Scientist: The target is gamma-glutamylcyclotransferase from Arcticibacterium luteifluviistationis: MSLLFVYGTLMKKYKPNEWSAFLQKNATYVGEASVEGKLYRIDFYPGLVKAEGTVYGEVYKLHEPELVLPRLDDYEDFRPDNLDDSLYLRENVEVKMLHNQKKKTSLIYYFNKSVKYYSEITSGRFSPL

The starting binder is a 125-residue nanobody: DVQLVESGGGLVNPGGSLRLSCAASGRTISTDSMGWFRQAPGKEREFVVAISRTGRTHDAVSLEGRFTISRDNAKNTVYLQINSLRPEDTAVYYCASRRSGPNFPKLGPGIAEYWGQGTLVTVSS

Predicted complex (target, then binder):
């Protein structure tokens, strides 16, 4: 039912961690995709903002979104009752699957703080330090 | 009226150690991510180390593990242990916090909600 596009520490191609393991146990990998935006290195994790550009990531189909999303929201510090204070905002976005170029609507976490302190990852592809 | 008050700065010799404290008032830090930043003369404030509300830590790779954060929720205080001090560690050190953060210690300029006034650490050369 719900697709999720991930572009940072939750990706299966990123080094293993407890949250990527959680995602993989609770979702089915669909494939690689791109989305419009710019990617910034915040620290060991990235942030994606709405802007002209291309960011690459992975799409997952969530098995039970009503159970999975609250855990991911806690990880991303998405606060639906206080959007201004959220570190990331969960929204819908159009993604383009790399395999077949088909467009799909997916959930995404947008970084919700100023990026003026951080460097853009101009390749649009996050990797570990 | 939330306050973060750093203490423990001073003049130290190279190779020495120092422990900084950050006492919080006006809120209980047990639900916060806490962190330390520093600003050397003429430079931008930079991340040093952070700890999540659950105790997970992350430090800047360039600092080679010389900086360790710990928290004491009962005293509403966080600490920064600095070992093997070098002249380039000379800076004003700031405590920062963000309430109800993620389990990972995500903190940074523009992300922190509260900042302390800073405490000066001078390492003689």
């Amino acid at each position: 039912m719900s697709l999720l596009f991930v572009y940072g520490t939750l990706m299966k191609k990123y080094k293993p961690n407890e949250w990527s393991a959680f995602l993989q146990k609770n979702a089915t990998y669909v494939g690689e995709a791109s989305v419009e935006g710019k990617l910034y290195r915040i620290d060991f994790y990235p942030g994606l903002v709405k802007a002209e550009g291309t960011v690459y990531g992975e799409v997952y189909k969530l098995h039970e979104p009503e159970l999975v999303l609250p855990r991911l929201d806690d990880y991303e510090d998405f606060r639906p009752d206080n959007l201004d204070d959220s570190l990331y905002l969960r929204e819908n976005v159009e993604v383009k699957m790399l395999h077949n170029q088909k467009k799909k609507t997916s959930l995404i976490y947008y970084f919700n703080k100023s990026v003026k302190y951080y460097s853009e990852i101009t390749s649009g592809r996050f990797s570990p330090l | 009226d939330v306050q973060l008050v750093e203490s423990g700065g001073g003049l130290v010799n190279p190779g020495g150690s120092l422990r900084l404290s950050c006492a919080a008032s006006g809120r209980t830090i047990s639900t916060d991510s806490m962190g330390w930043f520093r600003q050397a003369p003429g430079k931008e404030r930079e991340f040093v180390v952070a700890i999540s509300r659950t105790g997970r830590t992350h430090d800047a790779v360039s600092l080679e593990g010389r900086f360790t954060i710990s928290r004491d929720n009962a005293k509403n205080t966080v600490y920064l242990q600095i070992n093997s001090l070098r002249p380039e560690d000379t800076a004003v050190y700031y405590c920062a916090s963000r309430r109800s953060g993620p389990n990972f210690p995500k903190l940074g300029p523009g992300i922190a909600e509260y900042w302390g006034q800073g405490t000066l650490v001078t390492v003689s050369s």

Where do they meet?

Colleague: Numbering each chain sequentially, the binder's CDR3 lies along the target's acidic Asp74, Glu76 and Asp77 and reaches its Tyr45, Tyr75, Leu87, Phe111 and Tyr118. CDR2 meets target Glu18, Asp43, Phe44 and Asp74. All structures and binding effects here are computed, not measured.

Scientist: Binder Asn103, in CDR3, hydrogen-bonds to target Asp74. What does Asn103 to Ser do to binding?

Colleague: Predicted binding becomes stronger, so this mutant becomes the reference, the design that further mutations build on. Serine keeps the hydrogen bond, and binder Pro109 now rests against target Tyr118. The shorter side chain may let the loop settle differently.

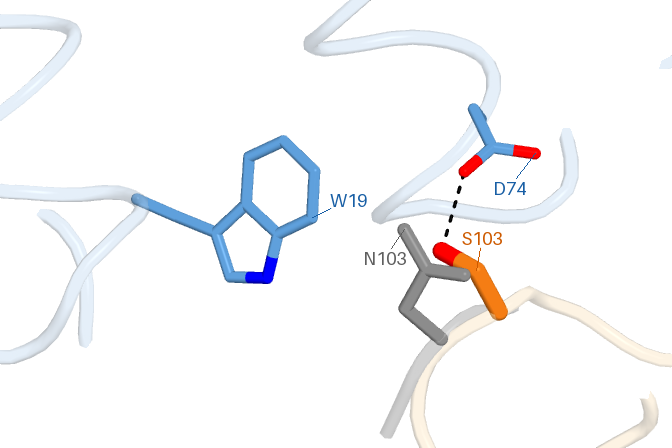
Asn103 to Ser, with the old side chain gray, the new one orange, and target Trp19 and Asp74 blue. Here and below, any dashes link polar atoms that lie close in one sampled model; only those that persist from model to model count as bonds in the text.

Scientist: CDR3's Leu107 only grazes target Tyr45. Briefly, how does Leu107 to Ala change binding?

Colleague: It severely erodes predicted binding, and the reference stays. No reliable bound arrangement emerges. So faint a contact hardly explains the loss; perhaps leucine supports the loop's shape.

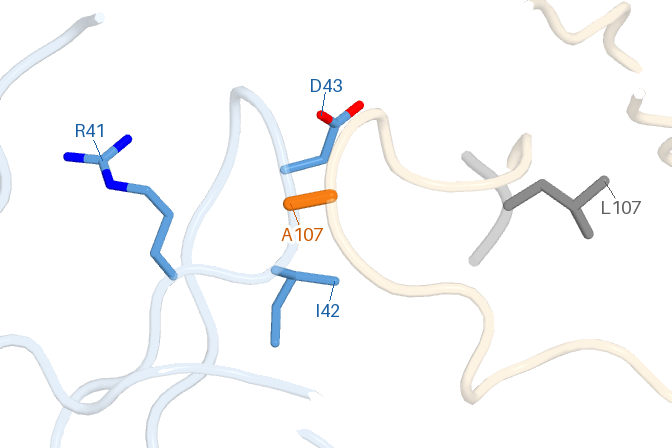
Leu107 to Ala, overlaid on the reference pose, with target Arg41, Ile42 and Asp43.

Scientist: Is Leu107 to Val, at that same light contact with target Tyr45, an improvement?

Colleague: No, it's predicted to be a large step backward, with no dependable placement on the target. Valine is hydrophobic too, but shorter and branched nearer the backbone, which this version of the loop may accommodate poorly.

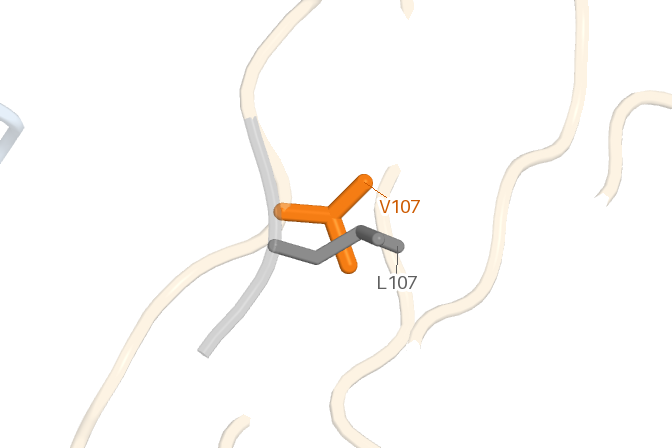
Leu107 to Val, with no target residue near enough to draw.

Scientist: What follows from Leu107 to Gly, which removes the side chain beside target Tyr45?

Colleague: Computed binding becomes much weaker, and the binder's position is uncertain. Glycine's flexibility could loosen the loop. The reference keeps leucine.

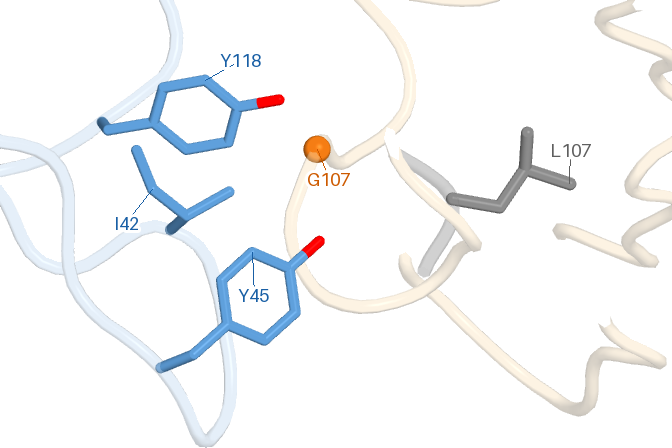
Leu107 to Gly, overlaid on the reference pose, with target Ile42, Tyr45 and Tyr118.

Scientist: CDR3's Arg98 forms a salt bridge with target Asp77 and bonds to the backbone of target Asp85, close to the target's positive Arg79 and Lys113. Binder Gly110 hydrogen-bonds through its backbone to target Tyr118. How do Arg98 to Gln and Gly110 to Asn together change binding?

Colleague: They sharply erode it in the prediction, leaving no trustworthy complex, and neither is kept. Glutamine cannot form the salt bridge, and asparagine may alter the loop's turn, but their effects can't be separated.

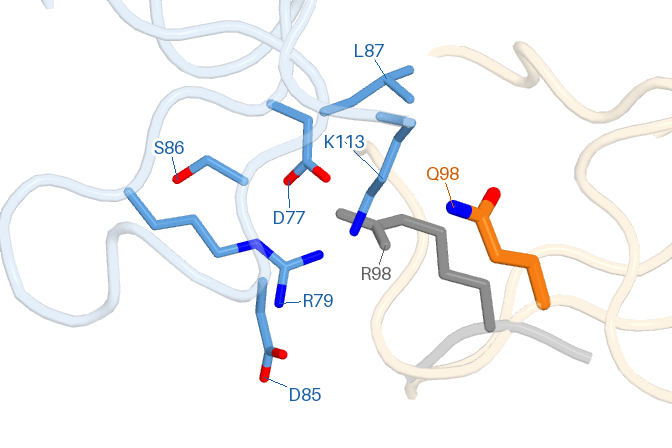
Arg98 to Gln, with target Asp77, Arg79, Asp85, Ser86, Leu87 and Lys113.

Scientist: Binder Ile111, in CDR3, sits against target Leu87 and Phe111. Does Ile111 to Met improve on the reference?

Colleague: No, it's a major predicted setback, without a convincing pose, so isoleucine stays. That hydrophobic patch probably suits a compact, branched side chain better than a long, flexible one.

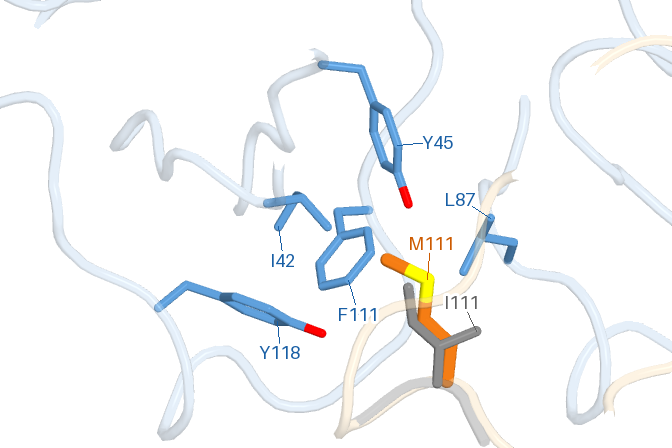
Ile111 to Met, with target Ile42, Tyr45, Leu87, Phe111 and Tyr118.

Scientist: Binder Arg98 pairs with target Asp77, and binder Leu107 brushes target Tyr45. What is the consequence of Arg98 to Ser with Leu107 to Tyr?

Colleague: Binding is expected to become far weaker, and both are dropped. The mutant can't be placed reliably. The lost charge pair, the bulky new ring or both could be responsible.

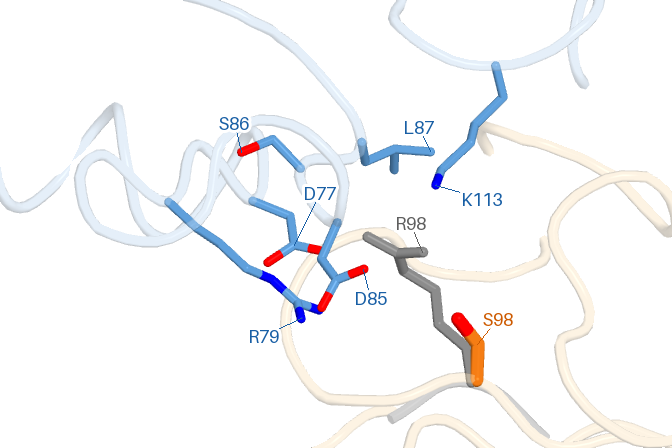
Arg98 to Ser, overlaid on the reference pose, with target Asp77, Arg79, Asp85, Ser86, Leu87 and Lys113.

Scientist: CDR2's His58 hydrogen-bonds to target Asp43 and touches target Phe44, while CDR3's Phe104 lies against target Phe44 and Tyr75. How do His58 to Phe and Phe104 to Ser affect binding?

Colleague: They boost predicted binding, and both enter the reference. Phe58 gives up the hydrogen bond but stays against target Phe44. Ser104 still touches target Tyr75 and now bonds to its backbone. Binder Ser103 also nestles against target Asp74, and binder Pro109 gains a backbone bond to target Tyr118. A small hydroxyl-bearing residue may suit the target's backbone there, and phenylalanine its aromatic neighbor, though neither mutation can take the credit alone.

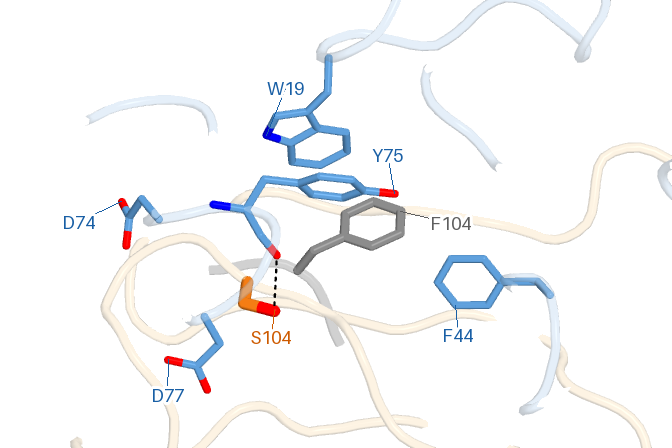
Phe104 to Ser, with target Trp19, Phe44, Asp74, Tyr75 and Asp77.

Scientist: CDR2's Arg56 lies along target Glu18 and Trp19, forming a salt bridge with the glutamate, and binder Ser104 has that bond to target Tyr75. Is Arg56 to Phe with Ser104 to Lys an improvement?

Colleague: No, it's a step backward in the prediction, and the reference holds. Phe56 scarcely reaches target Glu18, and Lys104 touches target Tyr75 without the hydrogen bond. Binder Lys106 trades its packing against that tyrosine for a bond to its backbone, while binder Phe47 and Ser103 lose packing against target Asp43 and Asp74, respectively. Losing the polar contacts at 56 and 104 plausibly accounts for the decline.

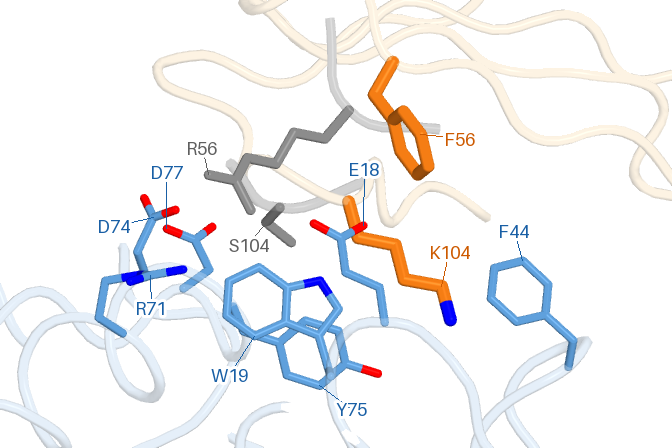
Ser104 to Lys and Arg56 to Phe, with target Glu18, Trp19, Phe44, Arg71, Asp74, Tyr75 and Asp77.

Scientist: Binder Ser104 holds target Tyr75, while binder Gly110 now just skims target Tyr117 and Tyr118. What happens with Ser104 to Ile and Gly110 to Leu?

Colleague: Modelled binding becomes much weaker, with no credible complex, so neither carries forward. Isoleucine lacks serine's hydroxyl, and leucine might fit poorly beside the tyrosines; either could matter.

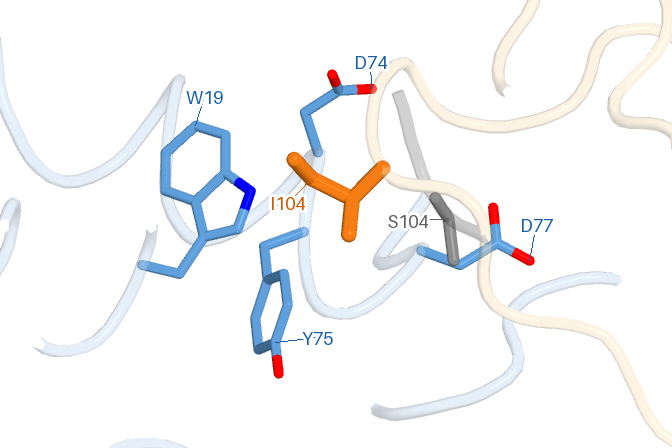
Ser104 to Ile, with target Trp19, Asp74, Tyr75 and Asp77.

Scientist: Binder Arg98 still pairs with target Asp77, near target Arg79. How does Arg98 to Ile alone change binding?

Colleague: It greatly erodes predicted binding and leaves the pose unresolved. Arginine stays. This single mutation suggests that its salt bridge is worth more than any relief from the neighboring positive charge.

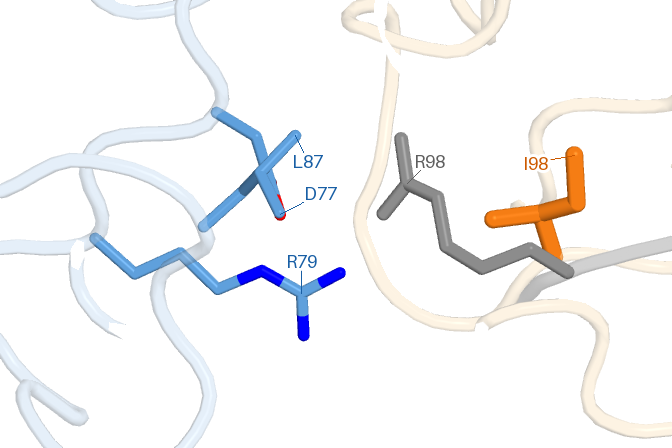
Arg98 to Ile, with target Asp77, Arg79 and Leu87.

Scientist: CDR3's Arg99 bonds through its backbone to target Arg79, and binder Ser103 touches and hydrogen-bonds to target Asp74. Is Arg99 to Glu with Ser103 to Asn an improvement?

Colleague: Yes, a predicted improvement, and the new reference. Glu99 makes only glancing contact with target Arg79, while Asn103 keeps serine's contacts. Binder Phe37 and Pro109 now meet target Asp43, and binder Lys106 meets target Tyr88. A negative charge near the target's arginine is probably favorable, although the mutations come as a pair.

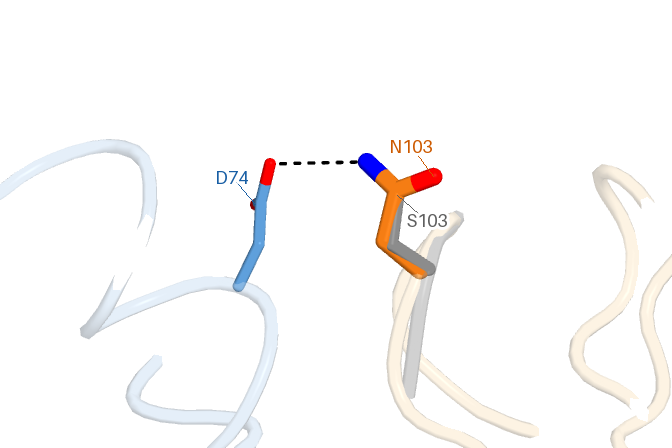
Ser103 to Asn, with target Asp74.

Scientist: CDR3's Gly101 has a backbone hydrogen bond to target Asp77. What consequence does Gly101 to Ser have?

Colleague: Computed binding becomes stronger, and serine joins the reference. It keeps that bond, rests against target Asp77, and adds hydrogen bonds to the side chains of target Asp74 and Asp77 and to the Asp74 backbone. Binder Asn103 gains a backbone bond to target Asp74, though binder Ser104 loses contact with target Asp77. The small hydroxyl seems well suited to bridging the two acids.

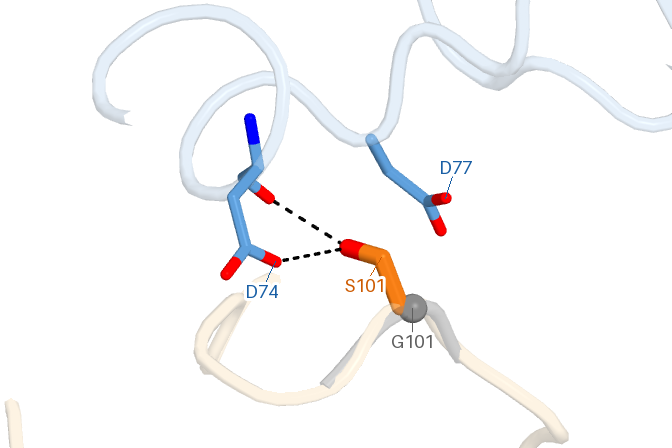
Gly101 to Ser, with target Asp74 and Asp77.

Scientist: Binder Asn103 now lies against target Asp74, bonding through both backbone and side chain. How does Asn103 to Ser change binding in this setting?

Colleague: It leaves predicted binding about as is, so the reference keeps asparagine. Serine retains both bonds but loses the packing, which binder Pro102 picks up. The two residues appear interchangeable here.

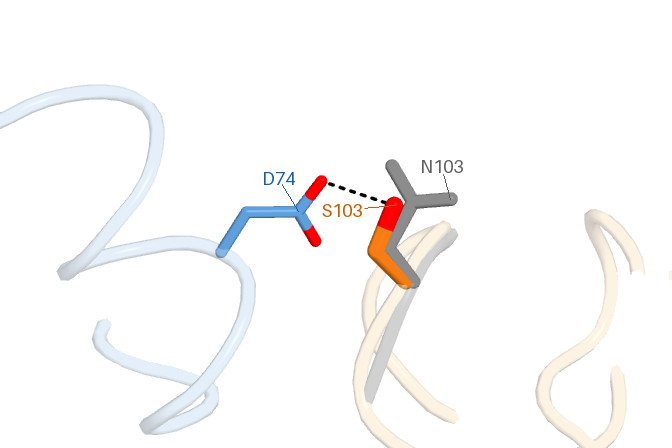
Asn103 to Ser, with target Asp74.

Scientist: Binder Asn103 holds target Asp74, binder Leu107 now bonds through its backbone to target Tyr45, and binder Gly110 hardly contacts target Tyr118. Is combining Asn103 to Ser, Leu107 to Val and Gly110 to His an improvement?

Colleague: Yes, the prediction improves, and all three are kept. Ser103 and Val107 preserve the hydrogen bonds, while His110 lies against target Tyr117 and Tyr118. That ring contact is a plausible source of the gain, but no mutant isolates it. Valine fares badly alone in the earlier loop, so its effect seems to depend on the surrounding sequence.

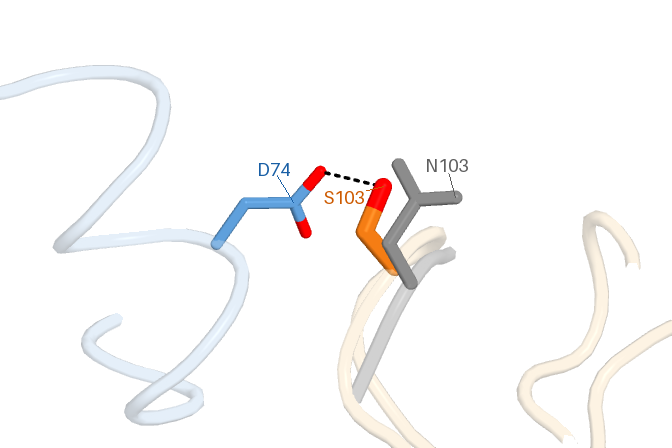
Asn103 to Ser, shown beside target Asp74.

Scientist: CDR3's Lys106 lies among target Tyr45, Tyr75, Leu87 and Tyr88 and forms a salt bridge with target Glu76. Binder Ser104 still bonds to the backbone of target Tyr75. What do Ser104 to Ile and Lys106 to Glu do?

Colleague: Predicted binding becomes far weaker, with no reliable pose, and both are discarded. Glutamate would probably repel target Glu76. Isoleucine also removes a hydroxyl and appears in another poor mutant, so the charge reversal can't take all the blame.

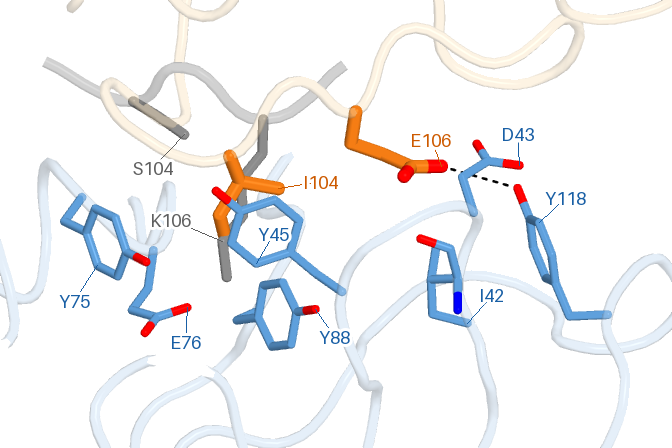
Lys106 to Glu and Ser104 to Ile, with target Ile42, Asp43, Tyr45, Tyr75, Glu76, Tyr88 and Tyr118.

Scientist: Which design comes out best overall?

Colleague: The one carrying His58 to Phe, Arg99 to Glu, Gly101 to Ser, Asn103 to Ser, Phe104 to Ser, Leu107 to Val and Gly110 to His. It is predicted to bind far better than the start, with a confidently modelled interface. Its sequence is: DVQLVESGGGLVNPGGSLRLSCAASGRTISTDSMGWFRQAPGKEREFVVAISRTGRTFDAVSLEGRFTISRDNAKNTVYLQINSLRPEDTAVYYCASRESSPSSPKVGPHIAEYWGQGTLVTVSS

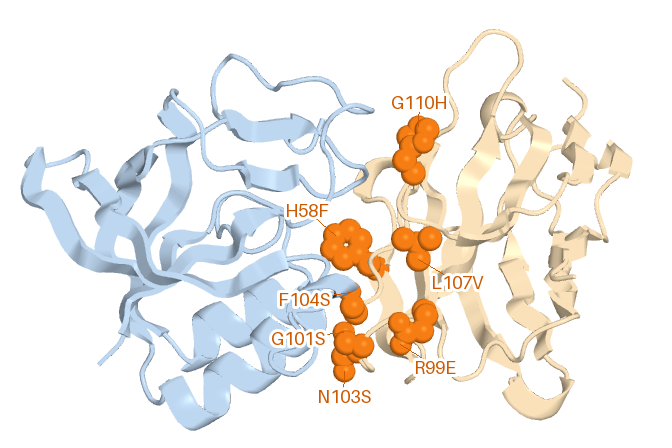
The whole final complex, with the target pale blue, the binder pale orange, and side chains that differ from the start as orange spheres.

Scientist: So what does this target want from a binder?

Colleague: The predictions favor matched charges: binder Arg56, Arg98, Glu99 and Lys106 opposite target Glu18, Asp77, Arg79 and Glu76, respectively. Along the target's Asp74 to Asp77 stretch, they favor small hydrogen-bonding side chains, with serine at binder positions 101 and 104 and serine or asparagine at 103.

Around that polar center, the favored design packs Phe58 against target Trp19 and Phe44, His110 against target Tyr117 and Tyr118, and branched Ile111 against target Leu87 and Phe111. Its framework Phe37 and Phe47 cover target Asp43. At binder position 107, leucine is tolerated, and valine only in the final combination.

The predictions argue most directly against replacing binder Arg98, shrinking 107 to alanine or glycine, and putting methionine at 111. On the less certain evidence of paired mutations, they also disfavor phenylalanine at 56, isoleucine or lysine at 104, and a negative charge at 106.